Side-chain substitutions in a nanobody against a Pleurotus ubiquitin-like protease family protein

The target was a ubiquitin-like protease family profile domain-containing protein from Pleurotus, or possibly one domain of it.

Target sequence: MVMSPARSNDIRQTHDRSQAGLKPDRLAPGSLYIVTQPLINGRFHWSLLSVDLNGSITQYQWHEYHGGRTAEKYSAQHIERTSSIYNGINVLAYFKIGGYRHIDQDHFDECCREVFKWSYGTVQENRAHDITPKTWLLRVLDQFVTGGVIVRFDTVQDLEYAVATLSRYKERQFLEAFLKQQPYIAPVMEL

Starting nanobody (VHH) sequence: QVQLQESGGGSVQAGGSLTLSCAASGYTDSIKSMGWFRQAPGKENEGVAAIILEIDHPTYADSVKGRFTISRDNAKDTVYLRMNSLKPEDTAIYYCASSRRPALVPGEGLYWGQGTQVTVSS

This is the structural model for those sequences.
Amino acid sequence: MVMSPARSNDIRQTHDRSQAGLKPDRLAPGSLYIVTQPLINGRFHWSLLSVDLNGSITQYQWHEYHGGRTAEKYSAQHIERTSSIYNGINVLAYFKIGGYRHIDQDHFDECCREVFKWSYGTVQENRAHDITPKTWLLRVLDQFVTGGVIVRFDTVQDLEYAVATLSRYKERQFLEAFLKQQPYIAPVMEL
Amino acid sequence: QVQLQESGGGSVQAGGSLTLSCAASGYTDSIKSMGWFRQAPGKENEGVAAIILEIDHPTYADSVKGRFTISRDNAKDTVYLRMNSLKPEDTAIYYCASSRRPALVPGEGLYWGQGTQVTVSS
Repeated sequence: MVMSPARSNDIRQTHDRSQAGLKPDRLAPGSLYIVTQPLINGRFHWSLLSVDLNGSITQYQWHEYHGGRTAEKYSAQHIERTSSIYNGINVLAYFKIGGYRHIDQDHFDECCREVFKWSYGTVQENRAHDITPKTWLLRVLDQFVTGGVIVRFDTVQDLEYAVATLSRYKERQFLEAFLKQQPYIAPVMEL
Repeated sequence: QVQLQESGGGSVQAGGSLTLSCAASGYTDSIKSMGWFRQAPGKENEGVAAIILEIDHPTYADSVKGRFTISRDNAKDTVYLRMNSLKPEDTAIYYCASSRRPALVPGEGLYWGQGTQVTVSS
């Protein structure tokens, strides 16, 4: 059993305990998260989780699809709280993106669809044209910065570096837990 | 509970250099990022440089890339801003900021120093 990290004796952390017996949601309403998931070949799958003002979660991603003539597609999918991705199963971390101004699902979906309009017939050919889950996600973030949906002074490339580097640190912990047959608890990290 | 003390400001001619420092005290274990904002007369406050302490990753505004370098003490309680090739446009009050978040995000729970003046004359 992996124990949760011990919190410091910060007075505010102590007062958060005044809600003992309540389990607040892991992901905050009106927020945007980048989620990284480990792949067999030592790379990561990148996707976005958007939480609306009512707490409903949608995953937006570019991913492999085996039901057609193209190798990959864009999908937007509702995420239940019983799902693997919500419960941290096969997840390295959830990165809450600061400076995000919540937009509704229709506007979010519209931005996502404008990024990659088509896929080649193989994943290998997509990669040769820089079509990947990560590049798709970064272009969505570029649109959000340009459109004022994300307001920050740093760049999308700075976010990319932070997410990638922190995920590699967490991958080491994930693999160690796997080898020791111990649970891994994916953290929520704010960027 | 976090106190930030800037130092190193002053006057310099264009093309010159200055190094600012910011020492943090109080609840410094909670600090995850530190950096610098500046405000010129009649202008909005703007981000200059920041460092994500856990991964030692610096970030910079476009206007200062290649000229300014942010760095930190090994103890992570002090950060420095080395400013080279200074221009009159860099004239501003420079504020140290810190956050319990890994990134400095405007309007989101930042702790501020009192500021230090940098003046660059032509």

The site on the target comprised a helix bearing D158, Y161, A162, T165, L166 and Y169, the strand segments K96–I97 and M189–L191, and loops at G98–G99 and V151–T155. The nanobody met the helix with CDR2, while CDR3 reached target E190, L191 and G98. Numbering is sequential along each chain and follows no antibody convention. All structures and binding effects were computed, not measured, and may be in error.

Each mutant was built from and compared with the working design, the best sequence up to that point. Substitutions always refer to the nanobody.

1. The first mutant combined L53F + L110G, enlarging a CDR2 leucine and removing a leucine side chain from CDR3. Neither had been in stable contact with the target. The mutant underperformed the starting design in silico and was set aside. The new residues made no lasting contacts either, but nanobody A103 lost its packing against target L191. This suggested an indirect effect on loop shape, which the pair alone could not assign to either substitution.

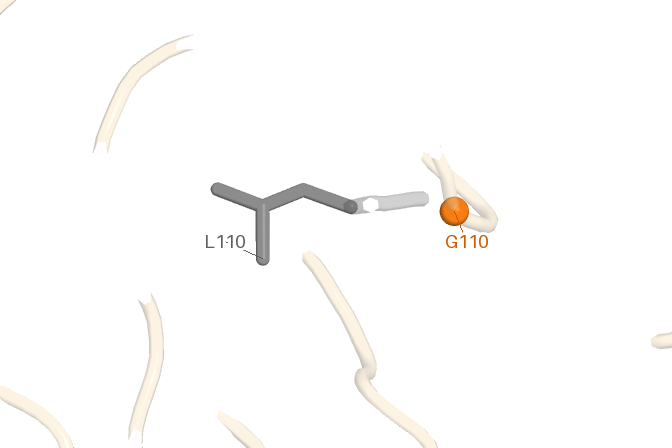
The L110G site, with no target residue near enough to draw; close-ups show old side chains in gray, new ones in orange and target residues in blue. Here and below, any dashes link polar atoms that lie close in one sampled model; only those that persist from model to model count as bonds in the text.

2. R101P replaced a CDR3 arginine that lay against target E190 and formed a salt bridge with it. The substitution was predicted to impair binding severely, and the nanobody could no longer be placed reliably. Proline has no positive charge to pair with the glutamate and also restricts the backbone, so lost attraction and a distorted loop may both have contributed.

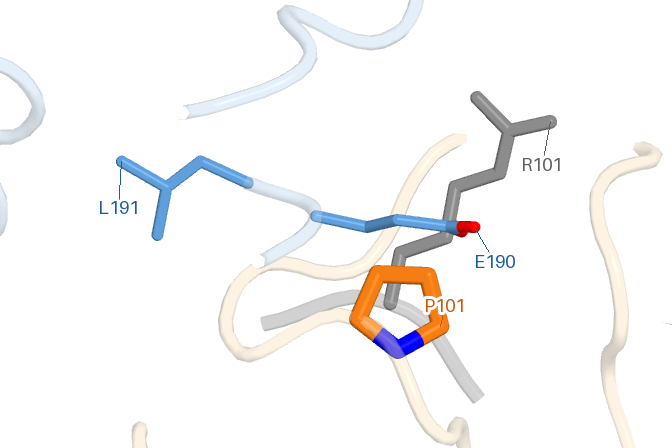
R101P beside target E190 and L191.

3. In A50G + G109V, the CDR2 alanine had only grazed target F153, and the CDR3 glycine had no regular partner on the target. This mutant outperformed the starting sequence in silico and became the working design. G50 still only grazed F153, and V109 gained no stable contact, so the contacts did not explain the gain or show which substitution supplied it.

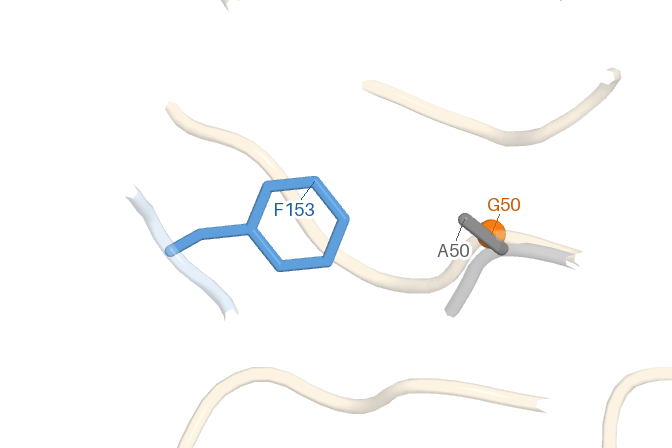
A50G near target F153.

4. V105H put an imidazole ring in place of a CDR3 valine that rested on target G98. The change was predicted to impair binding, and valine stayed. Histidine also rested on G98. Because a glycine offers only backbone to pack against, a compact nonpolar side chain may have fitted there more easily than a larger, polar ring.

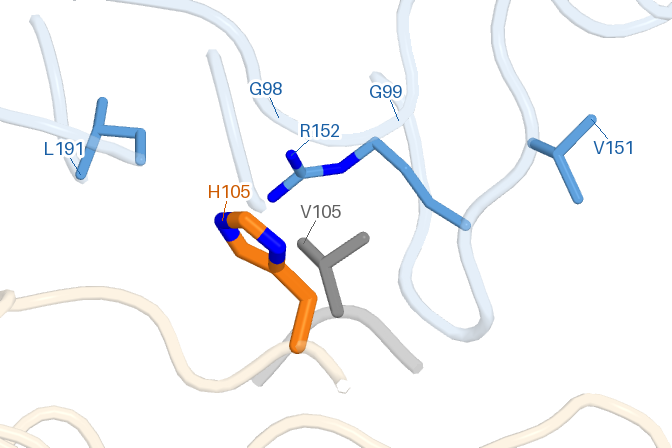
V105H among target G98, G99, V151, R152 and L191.

5. L110G was next made alone, removing the CDR3 side chain that had no persistent contact with the target. It was predicted to improve binding and joined A50G + G109V in the working design. Glycine made no such contact either, so any benefit presumably came through the conformation of CDR3. The result pointed to L53F as the liability in mutant 1, although the background had since changed.

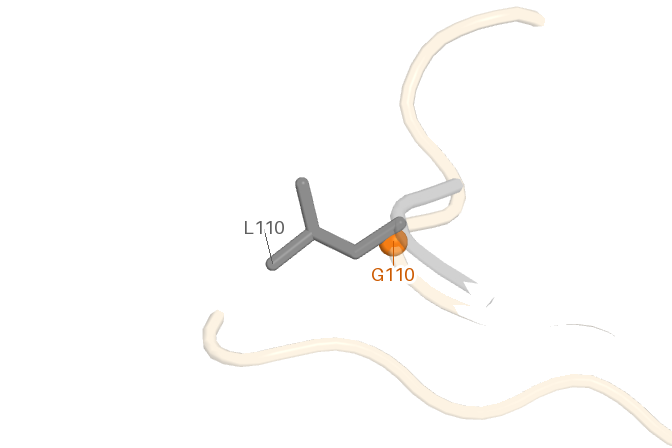
L110G, with no target residue within drawing distance.

6. I55S + A103F altered both binding loops. In CDR2, I55 had nestled among Y161, A162, T165, L166 and Y169 of the target helix, while A103 in CDR3 had touched target L191. The mutant underperformed by a wide margin in silico and yielded no dependable model of the complex. Serine could have left the largely nonpolar helix face uncovered, and phenylalanine could have crowded a space suited to a methyl group, but these effects were not separated.

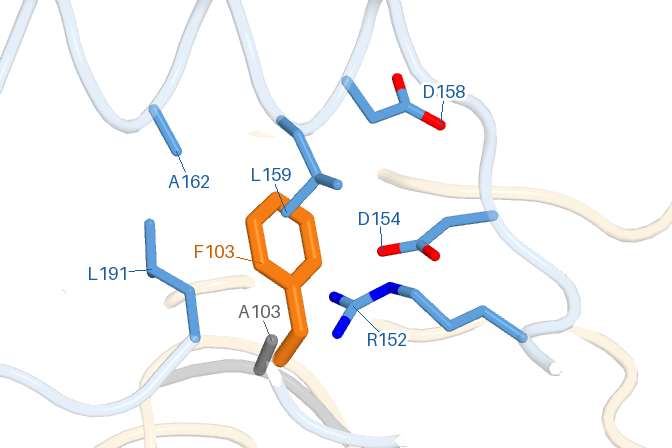
A103F laid onto the earlier design's pose, with target R152, D154, D158, L159, A162 and L191.

7. E54I exchanged a CDR2 glutamate, packed against target L166, for a branched hydrophobic residue. In silico, it underperformed the working design. I54 made only glancing contact with L166, and its neighbor I55 lost contact with target Y169. Branching close to the backbone may have shifted the loop, a reminder that a hydrophobic residue also needs a suitable shape to pack against a leucine.

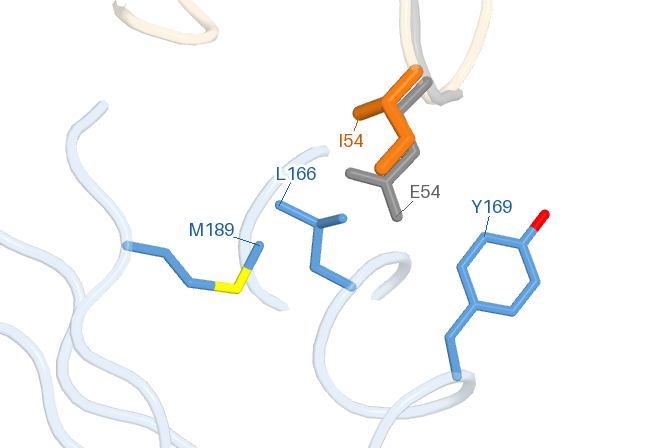
E54I with target L166, Y169 and M189.

8. I55E introduced a negative charge where isoleucine had covered the target helix from Y161 to Y169. A large impairment of binding was predicted, and the nanobody's position became uncertain. The likely cause was the loss of a close nonpolar fit, compounded by the cost of stripping water from a carboxylate with no positive partner in that patch.

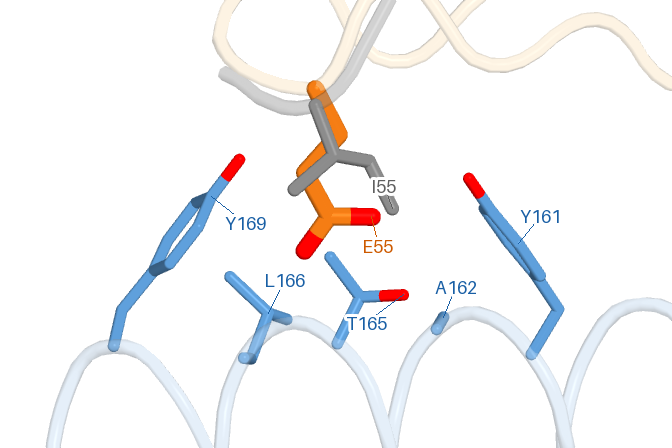
I55E laid onto the earlier design's pose, against target Y161, A162, T165, L166 and Y169.

9. I55F offered an aromatic ring to the same patch, where isoleucine had contacted target Y161, L166, Y169 and their neighbors. The mutant greatly underperformed in silico, with no trustworthy placement on the target. Hydrophobicity alone was apparently insufficient, as a broad, rigid ring probably could not occupy the space as isoleucine did.

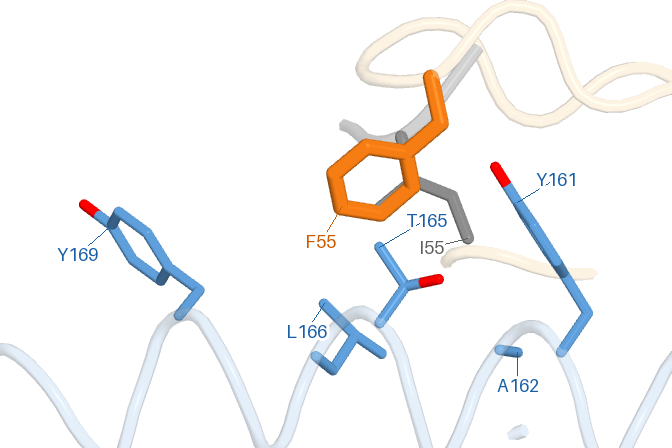
I55F against target Y161, A162, T165, L166 and Y169.

10. G50S + L104V changed a CDR2 residue and a CDR3 residue that each brushed target F153. Together they were predicted to impair binding substantially. S50 remained at the margin of F153, whereas V104 packed against both R152 and F153 of the target. The added packing did not account for the loss; a poorly accommodated serine hydroxyl or strain from the branched valine might have outweighed it.

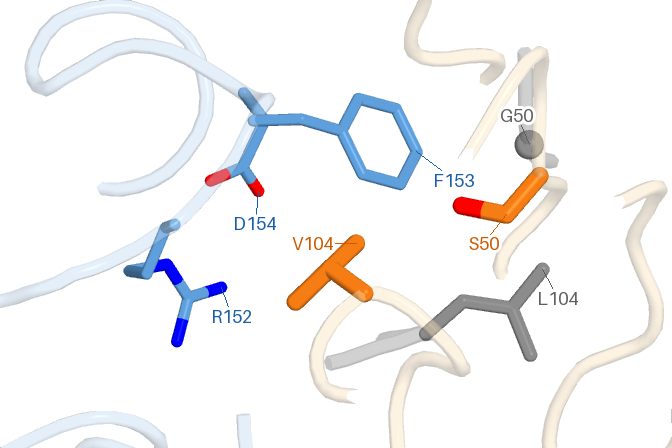
G50S + L104V near target R152, F153 and D154.

11. E108P placed proline in CDR3, where glutamate had lightly touched target G98 and G99. This mutant underperformed heavily in silico. P108 kept no stable contact with the target. Since the original contact was so light, the size of the loss suggested that proline also forced an unfavorable backbone shape on the loop.

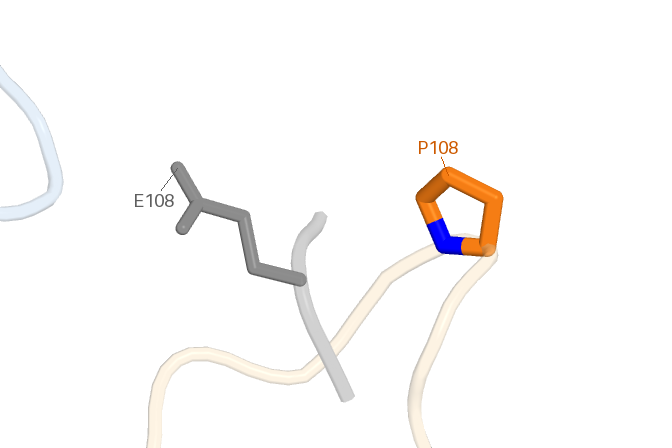
E108P, with the old nanobody laid onto the new pose and no target residue close enough to draw.

12. P102Q replaced a CDR3 proline that lay against target E190 and L191. The substitution was predicted to improve binding greatly and was carried into the working design. Q102 kept those contacts, reached target L166 and formed a backbone-to-backbone hydrogen bond with E190; nanobody L104 also settled against target F153. Proline lacks an amide hydrogen and restricts backbone angles, so its removal probably let the loop pair with the target strand.

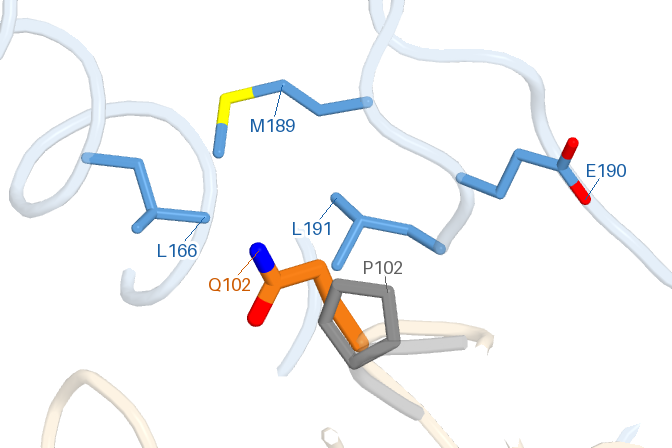
P102Q with target L166, M189, E190 and L191.

13. E54L + Q102L put leucines at two positions that touched target L166. Q102 had also contacted target E190 and L191. The mutant performed about as well as the working design in silico and was not adopted. L54 packed against L166, while L102 traded L166 for target M189 and retained its other contacts, including the backbone hydrogen bond. Nanobody P106 gained contact with target R152. Unless opposing effects canceled, the backbone at 102 mattered more than the glutamine side chain, and the charge at 54 was dispensable.

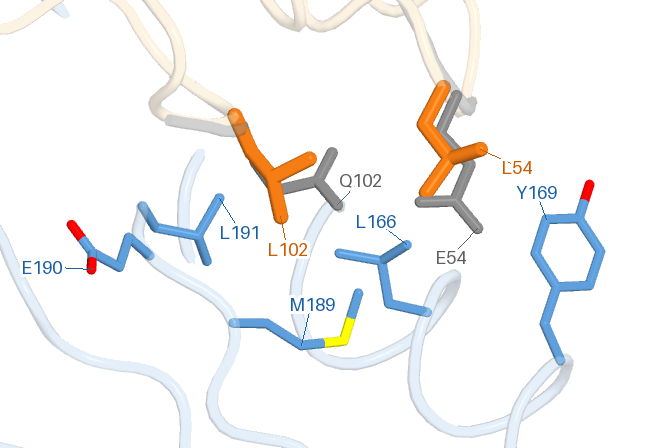
E54L + Q102L with target L166, Y169, M189, E190 and L191.

14. G50L + H57W enlarged two CDR2 residues. G50 had skimmed target F153, and H57 had hydrogen-bonded to target D158 while leaning on Y161. The pair was predicted to impair binding sharply, and no reliable arrangement of the complex emerged. Tryptophan may have disrupted the hydrogen bond, or either bulky residue may have lacked room.

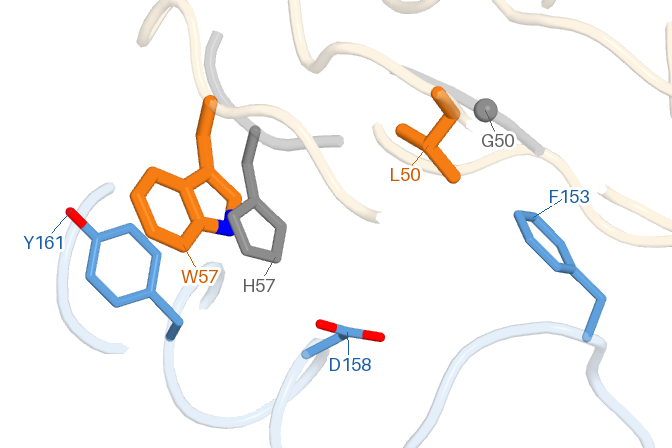
G50L + H57W with target F153, D158 and Y161.

15. G50A + A103G restored the original alanine where glycine grazed target F153, and removed the CDR3 methyl group that contacted target L191. The mutant underperformed in silico. A50 touched F153 just as lightly, but G103 had no lasting target contact. Packing was also lost between nanobody Q102 and target E190, and between nanobody L104 and P106 and target F153. A more flexible CDR3 would fit this pattern, although the reversion at 50 could have contributed.

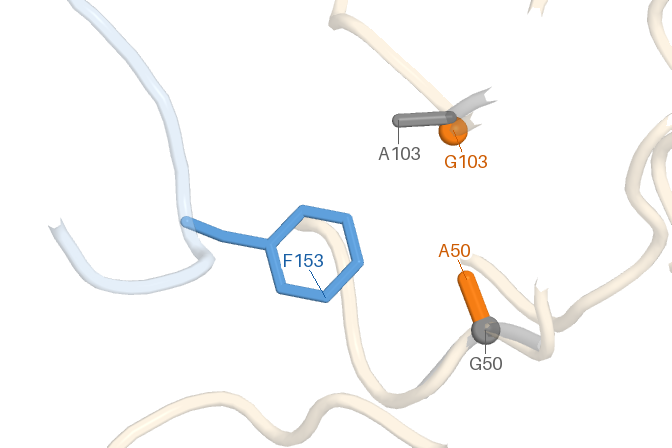
G50A + A103G near target F153, with the old nanobody laid onto the new pose.

16. T59S removed a methyl group from a CDR2 threonine that sat against target D154 and D158. Predicted binding was essentially unchanged, and threonine was retained. S59 contacted only D158; elsewhere, nanobody Q102 gained packing against target M189 while nanobody L104 lost it against F153. The methyl group seemed to matter little beside these acidic residues.

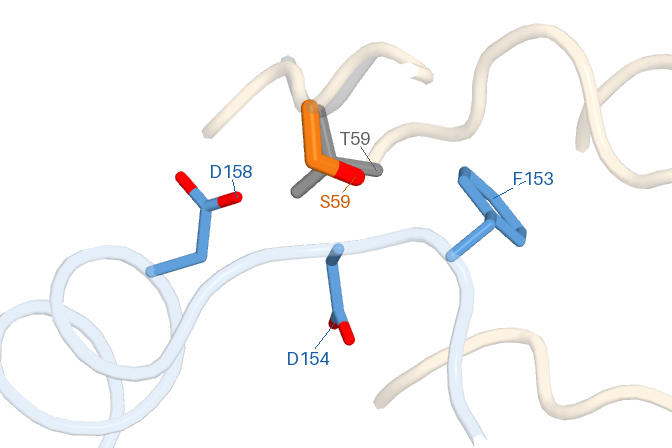
T59S beside target F153, D154 and D158.

17. I55Y substituted a phenolic ring for the isoleucine seated among target Y161, A162, T165, L166 and Y169. The mutant underperformed markedly in silico. Y55 stayed on the helix but lost Y169, and nanobody E54, Q102 and L104 lost their packing against target L166, E190 and F153, respectively. As with phenylalanine, the ring was probably too large, and here the misfit appeared to spread to both loops.

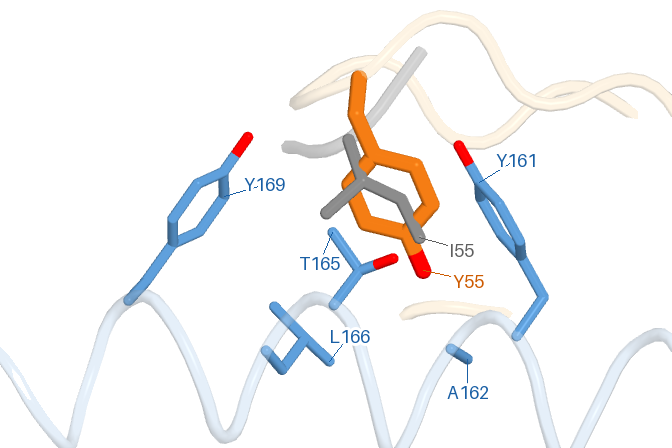
I55Y against target Y161, A162, T165, L166 and Y169.

The best design overall was mutant 12, which carried A50G + P102Q + G109V + L110G. It far outperformed the starting nanobody in silico, and its interface was modelled with confidence.

Final sequence: QVQLQESGGGSVQAGGSLTLSCAASGYTDSIKSMGWFRQAPGKENEGVAGIILEIDHPTYADSVKGRFTISRDNAKDTVYLRMNSLKPEDTAIYYCASSRRQALVPGEVGYWGQGTQVTVSS

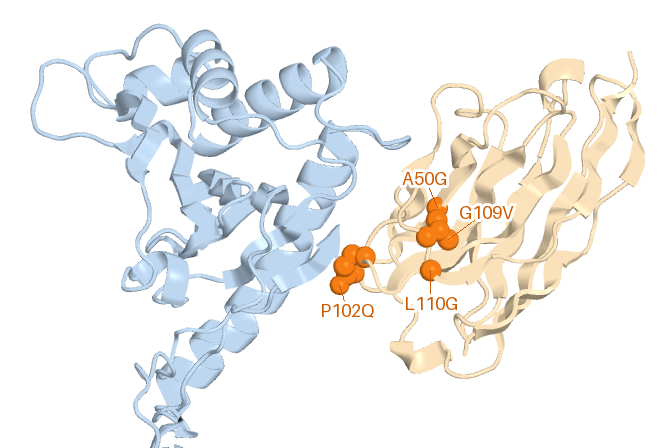
The whole final complex, with the target in pale blue, the nanobody in pale orange and side chains that differ from the start as orange spheres.

Against the target helix, the predictions favored a compact aliphatic side chain at nanobody position 55, where isoleucine did far better than charged or aromatic replacements. Beside it, H57 hydrogen-bonded to target D158, and position 59 accepted threonine or serine. Position 54 covered target L166 with glutamate or, in a double mutant, leucine, but was less well served by isoleucine.

Along the target's terminal strand, the predictions favored arginine at nanobody position 101, which in the final model paired with E190 and hydrogen-bonded to the backbone of L191. They also favored a residue at 102 whose backbone could bond to E190. Small nonpolar A103 and V105 suited target L191 and G98, nanobody L104 and P106 lay against target F153, and nanobody E108 hydrogen-bonded to the backbone of target G99. Glycine at 110 and the G50 and V109 pair helped with little direct contact. The changes to avoid, on these predictions, were proline at 101, 102 or 108, an acid or aromatic ring at 55, and histidine at 105. Added bulk at 50, 53, 57 or 103 was also suspect, although it was tested only in combination.